# Interface mutations in a nanobody designed against BdrN

The starting design is a 119-residue nanobody (VHH) modelled against a helical surface of the bacterial protein BdrN, which it meets with all three CDRs and part of its framework.

Target sequence: MADVSPSWKDWHCYRNPLRVYSPDFDILVSYFNEVYPIIDASDNTERDRFDVCFDNWIKKDYWIKIIHNIEVDLINSSKDEQEFLNTFITWIKEALQHTSVIVVEGNL

Starting nanobody: QVQLQESGGGLVQAGGSLRLSCAASGSEFPINVMGWYRQAPGKEREFVAAITREGTTRYRDSVKGRFTISRDNAKNTVYLQMNSLKPEDTAVYYCAAFIILGLDHSQYWGQGTQVTVSS

Folding the sequences together gives this model.
């Protein structure tokens, strides 16, 4: 299970985490990895892959790619996956109105 | 109600090309994803390709490099350029559209157009 939270910079003004449990989270990990390597916003270093154990500080431009990759797959997803993925991208789109970075927290 | 009308199907020799078109009408909202599926006799319908309004695409592995999906957002029309056609591409091709409205979503289908590839 991982939290997806606004950037640290916005933490004092906005905190609205989304909790995602294991079978649904596994779906998301492949989409996260699809945009890697990224420049992690916490320290401006390049990360080669999404880290399920630690925090991942993903900038808005990468999130836009993640959203579009999910959206193109919705037409070919099961009804349950469509509902989950659309809920997730709706949450991300709303968060991006308030922050330029969203953190996906690892579970280990 | 969204209505989808396919055109461009027909009979072509192996190695040939066809261009499918699908025009969407009646949509009150932007169509987020348009795509193509196909179904051969006795087989399950299978995904071929999809494209978002922003141009993000996905293809079935067996058509990558041969088929190109594109769309004209002003016309709400999606195209499938099919090159290097093979007899196994023979199927009824269906246009599909997916509309996202907040937490809701809707999917629409066309009537299909026959593509037949002779050896």
């Amino acid at each position: 299970m991982a939290d997806v939270s606004p950037s640290w910079k916005d933490w004092h003004c906005y905190r609205n985490p989304l909790r995602v449990y294991s079978p649904d989270f596994d779906i998301l990990v492949s989409y996260f990895n699809e945009v890697y390597p990224i420049i992690d916003a916490s320290d401006n270093t390049e990360r080669d892959r999404f880290d399920v154990c630690f925090d991942n500080w993903i900038k808005k431009d990468y999130w836009i790619k993640i959203i579009h990759n999910i959206e193109v797959d919705l037409i070919n997803s099961s009804k349950d996956e469509q509902e989950f993925l659309n809920t997730f991208i709706t949450w991300i789109k709303e968060a991006l109105q308030h922050t330029s970075v969203i953190v996906v927290e690892g579970n280990l | 109600q969204v209505q989808l009308q396919e055109s461009g199907g027909g009979l072509v020799q192996a190695g040939g090309s066809l261009r499918l078109s699908c025009a969407a009408s009646g949509s009150e909202f932007p169509i987020n994803v348009m795509g193509w599926y196909r179904q051969a006799p006795g087989k399950e319908r299978e995904f071929v390709a999809a494209i978002t309004r922003e141009g993000t695409t996905r293809y079935r592995d067996s058509v990558k490099g041969r088929f190109t999906i594109s769309r004209d957002n002003a016309k709400n029309t999606v195209y499938l350029q099919m090159n290097s056609l093979k007899p196994e591409d023979t199927a009824v091709y269906y246009c599909a559209a997916f509309i996202i409205l907040g937490l809701d979503h809707s999917q629409y289908w066309g009537q299909g157009t026959q593509v037949t590839v002779s050896s």

Numbering is sequential along each chain and follows no antibody scheme. All structures and changes in binding are computed, not measured.

Target Ile75 lies at the centre of the interface, surrounded by binder Val33, Ala96 and Phe98, with its backbone hydrogen-bonded to binder Tyr37 and Gln107. On one side, CDR2 covers target His68, Glu71 and Val72, and its Arg58 forms salt bridges with target Glu34 and Asp73. On the other, CDR3 reaches target Leu74, Gln82, Asn86, Thr87 and Thr90. Each mutant is made from and compared with the reference, the best design up to that point.

(1) The mutation p.Ala50Val enlarges a CDR2 residue that only grazes target Val72 and Ile75. Against BdrN, this mutant is predicted to be a far worse binder than the reference. It cannot be placed reliably on the target, so its contacts are unknown. The site probably has too little room for a branched side chain.

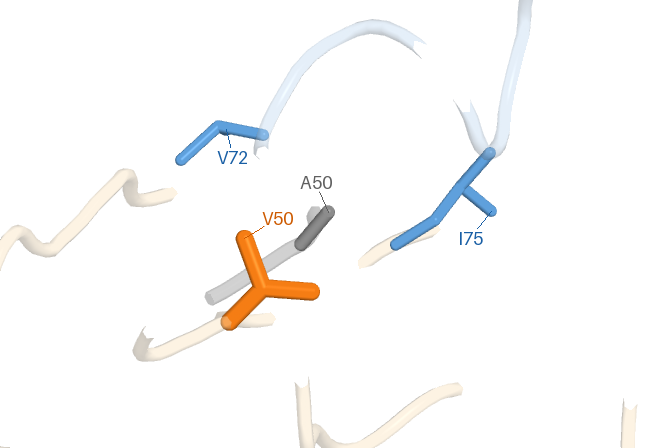
Binder p.Ala50Val beside target Val72 and Ile75, with the old side chain in gray, the new one in orange and target residues in blue. Only one of the repeated predictions is pictured each time, with dashes for its possible hydrogen bonds; the discussion ignores those that don't recur across predictions.

(2) In CDR1, p.Gly35Val adds a side chain where glycine makes marginal contact with target Ile75. The mutation pushes predicted binding sharply downward. No dependable pose emerges. A likely explanation is that glycine leaves the space that target Ile75 needs to approach the nanobody.

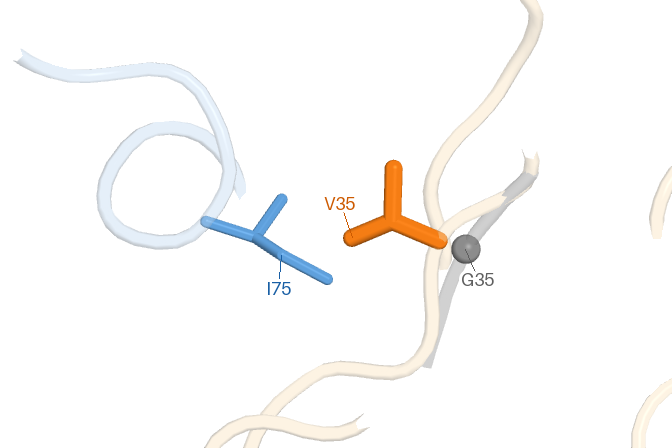
Binder p.Gly35Val, laid onto the earlier design's pose, with target Ile75.

(3) In CDR3, p.Gln107Trp replaces a glutamine that hydrogen-bonds to target Gln82 and the backbone of target Ile75. Binding of this mutant is expected to be weaker than that of the reference. Its position on the target is uncertain, but a bulky indole is unlikely to reproduce the hydrogen bonds of a flexible amide.

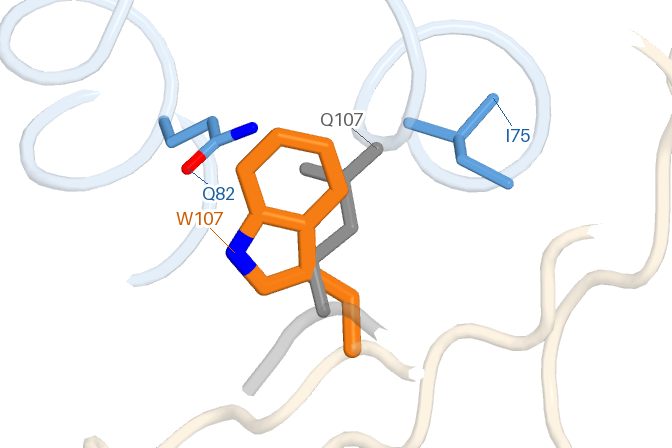
Binder p.Gln107Trp with target Ile75 and Gln82.

(4) The mutation p.His105Leu changes a CDR3 residue that rests against target Gln82. Modelling suggests that the nanobody gains affinity for the target. Leu105 keeps that contact and also reaches target Asn86, and its aliphatic side chain may fit against the carbon portions of these residues better than the polar imidazole does. This mutant becomes the reference.

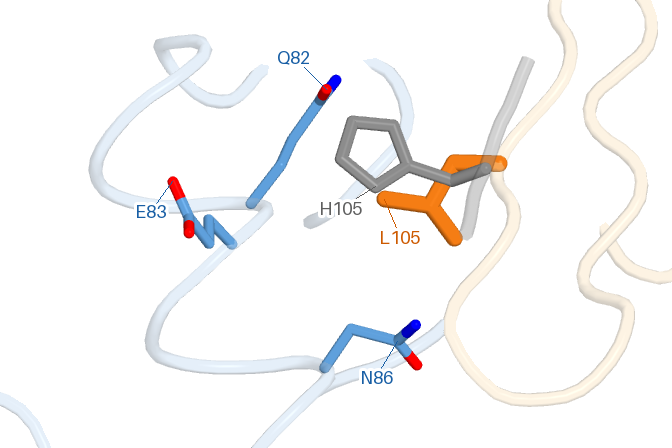
Binder p.His105Leu with target Gln82, Glu83 and Asn86.

(5) In CDR3, p.Phe98Leu replaces an aromatic ring in contact with target Leu74, Ile75 and Gln82. The mutant is predicted to be a better binder than the reference. Leu98 retains target Leu74 and Ile75 and gives up Gln82. Binder Ala96 and Gln107 gain packing against target Ile75 relative to the reference, while binder Ile100 loses target Leu74. The smaller hydrophobic side chain plausibly lets its neighbours close in around the central isoleucine. The reference now carries p.His105Leu/p.Phe98Leu.

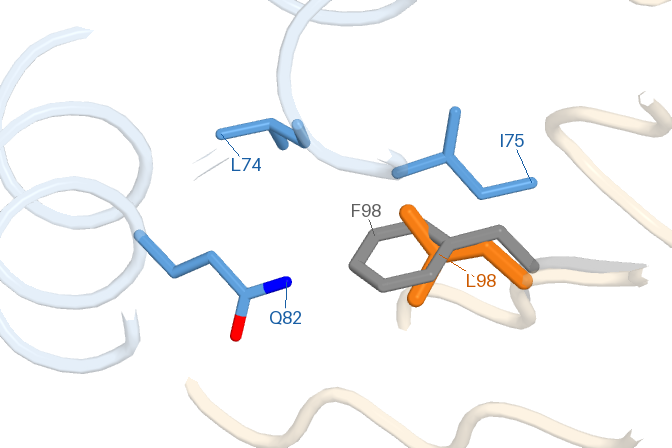
Binder p.Phe98Leu with target Leu74, Ile75 and Gln82.

(6) The mutation p.Leu105Glu places a carboxylate where leucine lies against target Gln82 and Asn86. It drives computed binding steeply downward. Glu105 still touches target Gln82 and forms a hydrogen bond to Asn86, while binder Ile100 loses a contact it makes with target Glu71 in the reference. The new bond probably does not repay the cost of partly removing a charge from water.

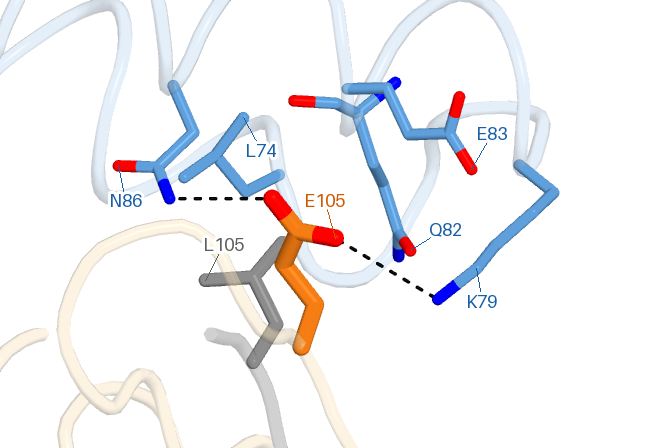
Binder p.Leu105Glu with target Leu74, Lys79, Gln82, Glu83 and Asn86.

(7) In CDR3, p.Ala97Val enlarges a residue that scarcely reaches target Ile75. Binding is expected to be on par with that of the reference. Valine is just as peripheral, which may explain the tolerance, although binder Ala96 and Gln107 lose their packing against target Ile75. The mutation is not carried forward.

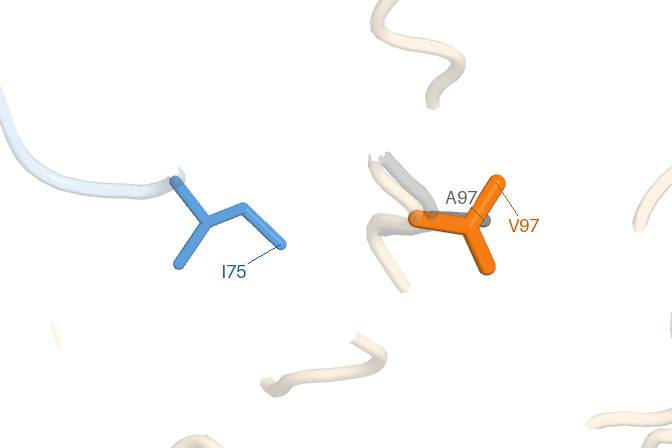
Binder p.Ala97Val with target Ile75.

(8) In CDR2, p.Glu54Asn neutralises a residue that touches target His68 and lies near the like charge of target Glu71. Modelling suggests that the nanobody retains about the same affinity. Asn54 stays against target His68 and hydrogen-bonds to it, while binder Ile100 loses target Glu71. Solvent may screen this position enough that neither the repulsion nor the new bond matters much. The reference keeps Glu54.

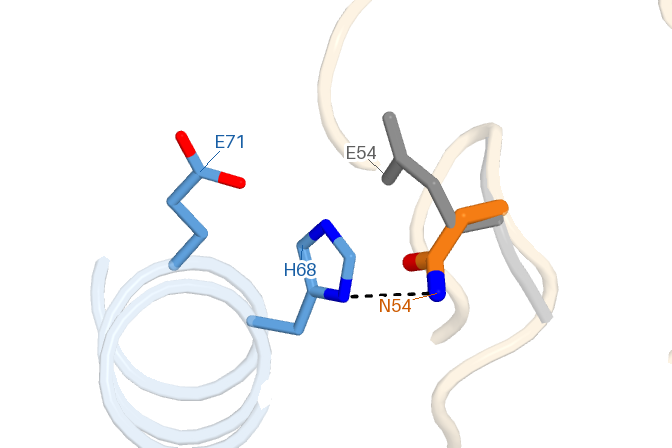
Binder p.Glu54Asn with target His68 and Glu71.

(9) The mutation p.Val33Leu lengthens a CDR1 side chain seated on target Val72 and Ile75. This mutant is predicted to be a much poorer binder than the reference. The complex cannot be modelled with confidence. Since both residues are hydrophobic, the likely cause is a mismatch of size or shape in a tightly fitted site.

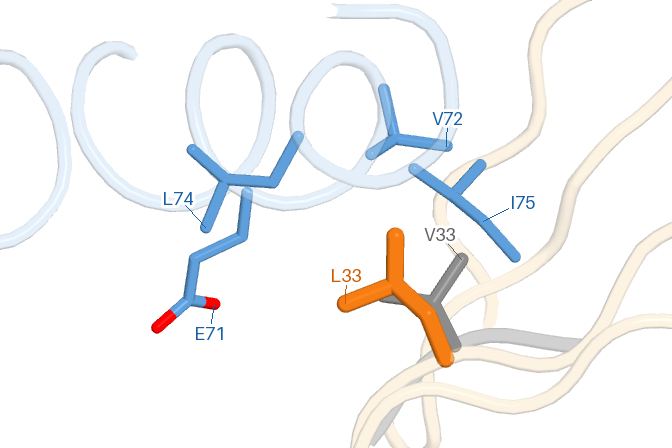
Binder p.Val33Leu with target Glu71, Val72, Leu74 and Ile75.

(10) In CDR3, p.Leu103Asn substitutes an amide for a leucine lying across target Thr87 and Thr90. The mutation leaves predicted binding essentially where it is. Asn103 only brushes target Asn86 and Thr90, and binder Ile100 loses target Glu71. The packing of this leucine therefore seems to contribute little. The reference is unchanged.

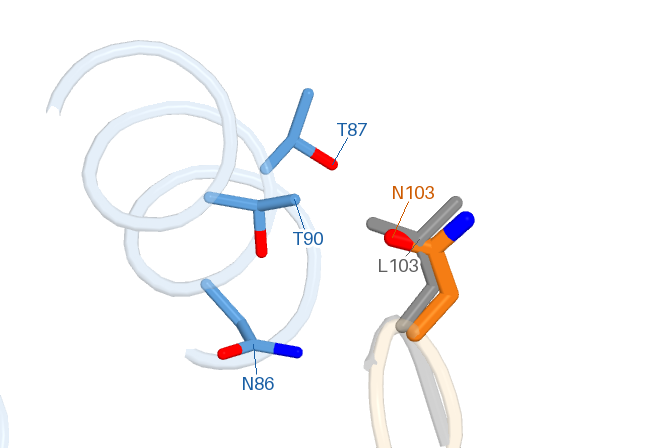
Binder p.Leu103Asn with target Asn86, Thr87 and Thr90.

(11) The mutation p.Leu105Lys introduces a positive charge in place of the leucine that contacts target Gln82 and Asn86. Binding is expected to be far weaker than that of the reference. Lys105 keeps only target Gln82, and binder Ile100 shifts from target Glu71 to Leu74. Together with the glutamate mutant, this suggests that the site disfavours charge of either sign.

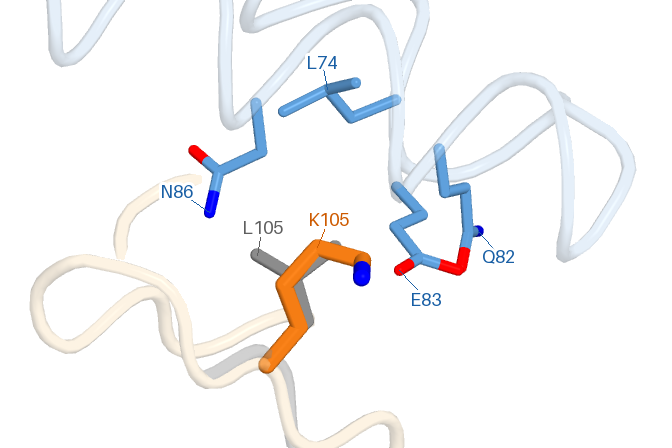
Binder p.Leu105Lys with target Leu74, Gln82, Glu83 and Asn86.

(12) The mutation p.Leu103Ile moves the branch point of the side chain that meets target Thr87 and Thr90. Modelling indicates that affinity is roughly preserved. Ile103 touches target Thr87, and its backbone hydrogen-bonds to target Asn86. As with asparagine, the identity of this side chain appears to matter little, and Leu103 stays in the reference.

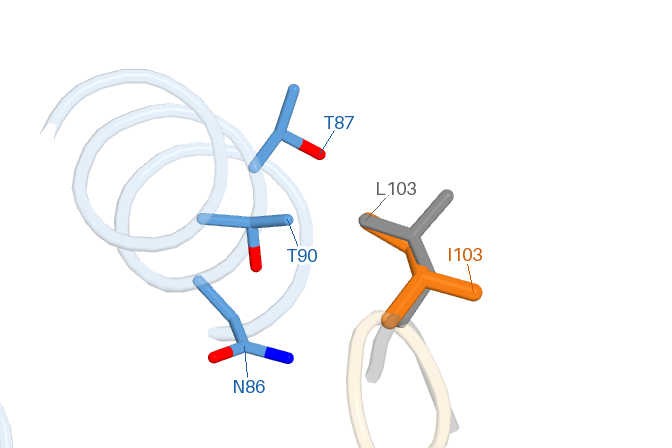
Binder p.Leu103Ile with target Asn86, Thr87 and Thr90.

(13) In CDR1, p.Val33Thr exchanges a methyl group for a hydroxyl on the residue that contacts target Val72 and Ile75. The mutant is predicted to be a worse binder than the reference. Thr33 keeps target Ile75 and hydrogen-bonds to the backbone of Glu71 but loses Val72, and binder Ile100 loses target Glu71. A valine-like shape probably makes threonine less damaging than leucine, though the polar bond does not seem to replace the hydrophobic contact.

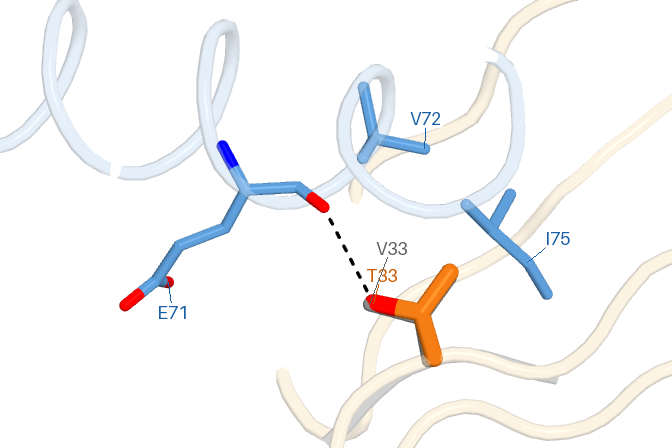
Binder p.Val33Thr with target Glu71, Val72 and Ile75.

(14) The mutation p.Leu105Asp puts a short acidic side chain where leucine meets target Gln82 and Asn86. It pushes predicted binding far downward. Asp105 hydrogen-bonds to target Asn86 but lacks the packing of leucine. Binder Gln107 also loses its packing against target Ile75, while binder Ile100 gains target Leu74. The result supports the inference that nonpolar surface is worth more here than a hydrogen bond from a charged group.

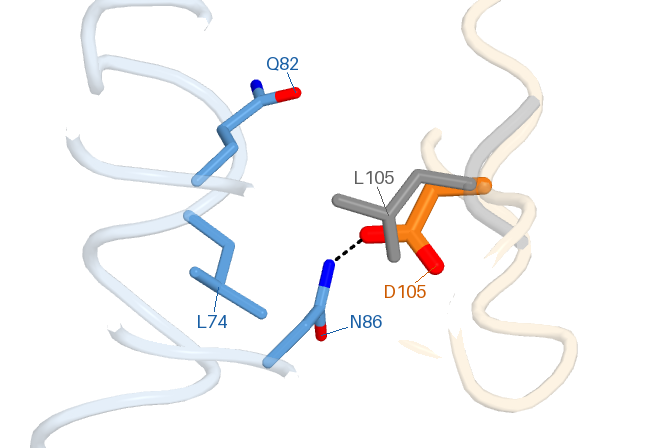
Binder p.Leu105Asp with target Leu74, Gln82 and Asn86.

(15) In CDR3, p.Gly102Tyr adds an aromatic ring to a residue whose backbone hydrogen-bonds to target Asn86. Expected binding is comparable to that of the reference. Tyr102 preserves the bond and leans on target Thr90, while binder Ile100 loses target Glu71. The position seems to have spare room and to act mainly through its backbone. The reference keeps glycine.

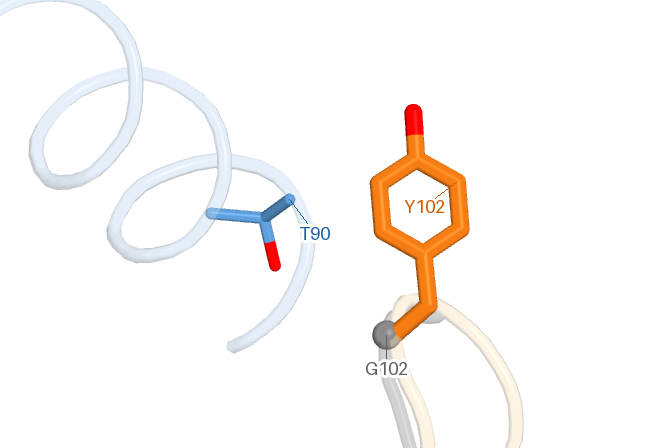
Binder p.Gly102Tyr with target Thr90.

(16) The mutation p.Gly35Met places a long, flexible side chain where glycine lightly touches target Ile75. Modelling suggests a large loss of affinity. Met35 sits against target Ile75, but binder Val33 loses that residue and binder Tyr37 loses its hydrogen bond to the Ile75 backbone. Target Glu71 trades contact with binder Thr52 for Val33, and binder Glu54 gains a hydrogen bond to target His68. As inferred for valine, added bulk here appears to disturb the central contacts.

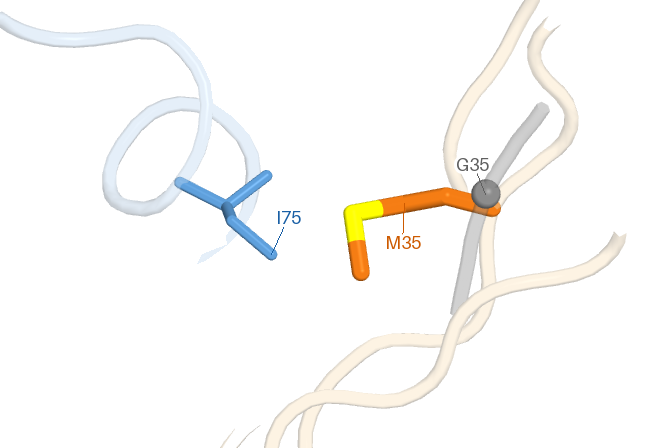
Binder p.Gly35Met with target Ile75.

(17) In CDR2, p.Thr52Glu replaces a threonine that lies against target Glu71 and Val72. The mutant is predicted to be a far worse binder than the reference. No trustworthy binding geometry is obtained. Repulsion between the new carboxylate and target Glu71 is a plausible cause.

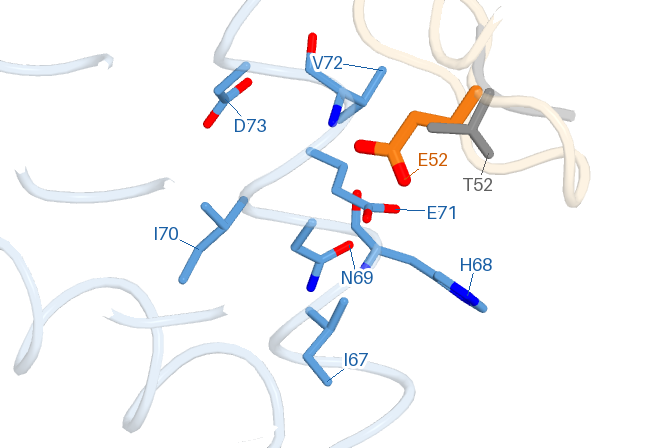
Binder p.Thr52Glu, laid onto the earlier design's pose, with target residues Ile67 through Asp73.

(18) The mutation p.Thr52His puts an imidazole in place of the same threonine, beside target Glu71 and Val72. It moves predicted binding upward. His52 keeps both contacts, extends to target His68 and hydrogen-bonds to target Glu71. Binder Glu54 no longer lies close to that like charge, and binder Thr56 loses target His68. Histidine probably suits the site because it can donate a hydrogen bond to the carboxylate that glutamate would repel. This mutant becomes the reference.

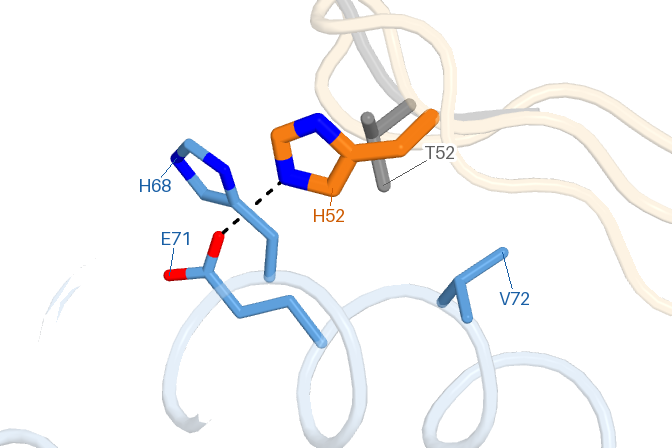
Binder p.Thr52His with target His68, Glu71 and Val72.

The best design of the series carries p.Thr52His/p.Phe98Leu/p.His105Leu. It is predicted to bind far better than the starting design, and its interface is modelled with confidence.

Final nanobody: QVQLQESGGGLVQAGGSLRLSCAASGSEFPINVMGWYRQAPGKEREFVAAIHREGTTRYRDSVKGRFTISRDNAKNTVYLQMNSLKPEDTAVYYCAALIILGLDLSQYWGQGTQVTVSS

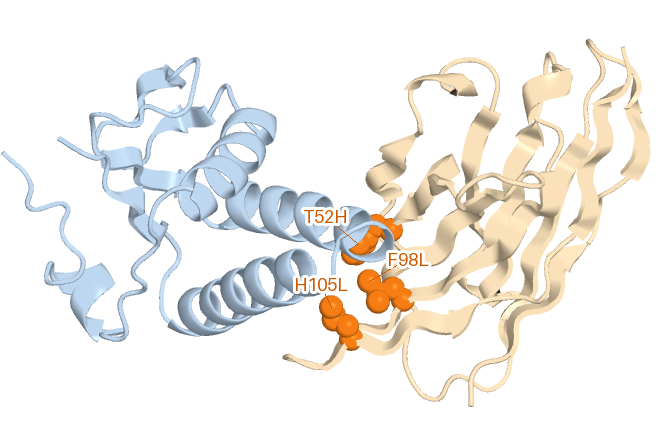
The whole final complex, with BdrN in pale blue, the nanobody in pale orange and the side chains that differ from the start as orange spheres.

The predictions favour a binder that fits closely around target Val72, Leu74 and Ile75 with modest hydrophobic side chains, here Val33, Ala96 and Leu98, while Gly35 and Ala50 stay small. They also favour a nonpolar leucine at binder position 105, against target Leu74, Gln82 and Asn86, and a histidine at position 52 that can hydrogen-bond to target Glu71. Binder Tyr37 and Gln107 hold the backbone of target Ile75, binder Tyr37 and Phe47 meet target Asn76, and binder Arg58 pairs with target Glu34 and Asp73. Of these four binder residues, only Gln107 is tested by mutation.

Binder positions 54, 97, 102 and 103 tolerate the substitutions examined, without predicted gain. The predictions argue against added bulk at positions 33, 35 and 50, a hydroxyl at 33, an acid at 52, charge of either sign at 105 and tryptophan at 107. At positions 33 and 105, a new hydrogen bond is not expected to make up for lost hydrophobic packing.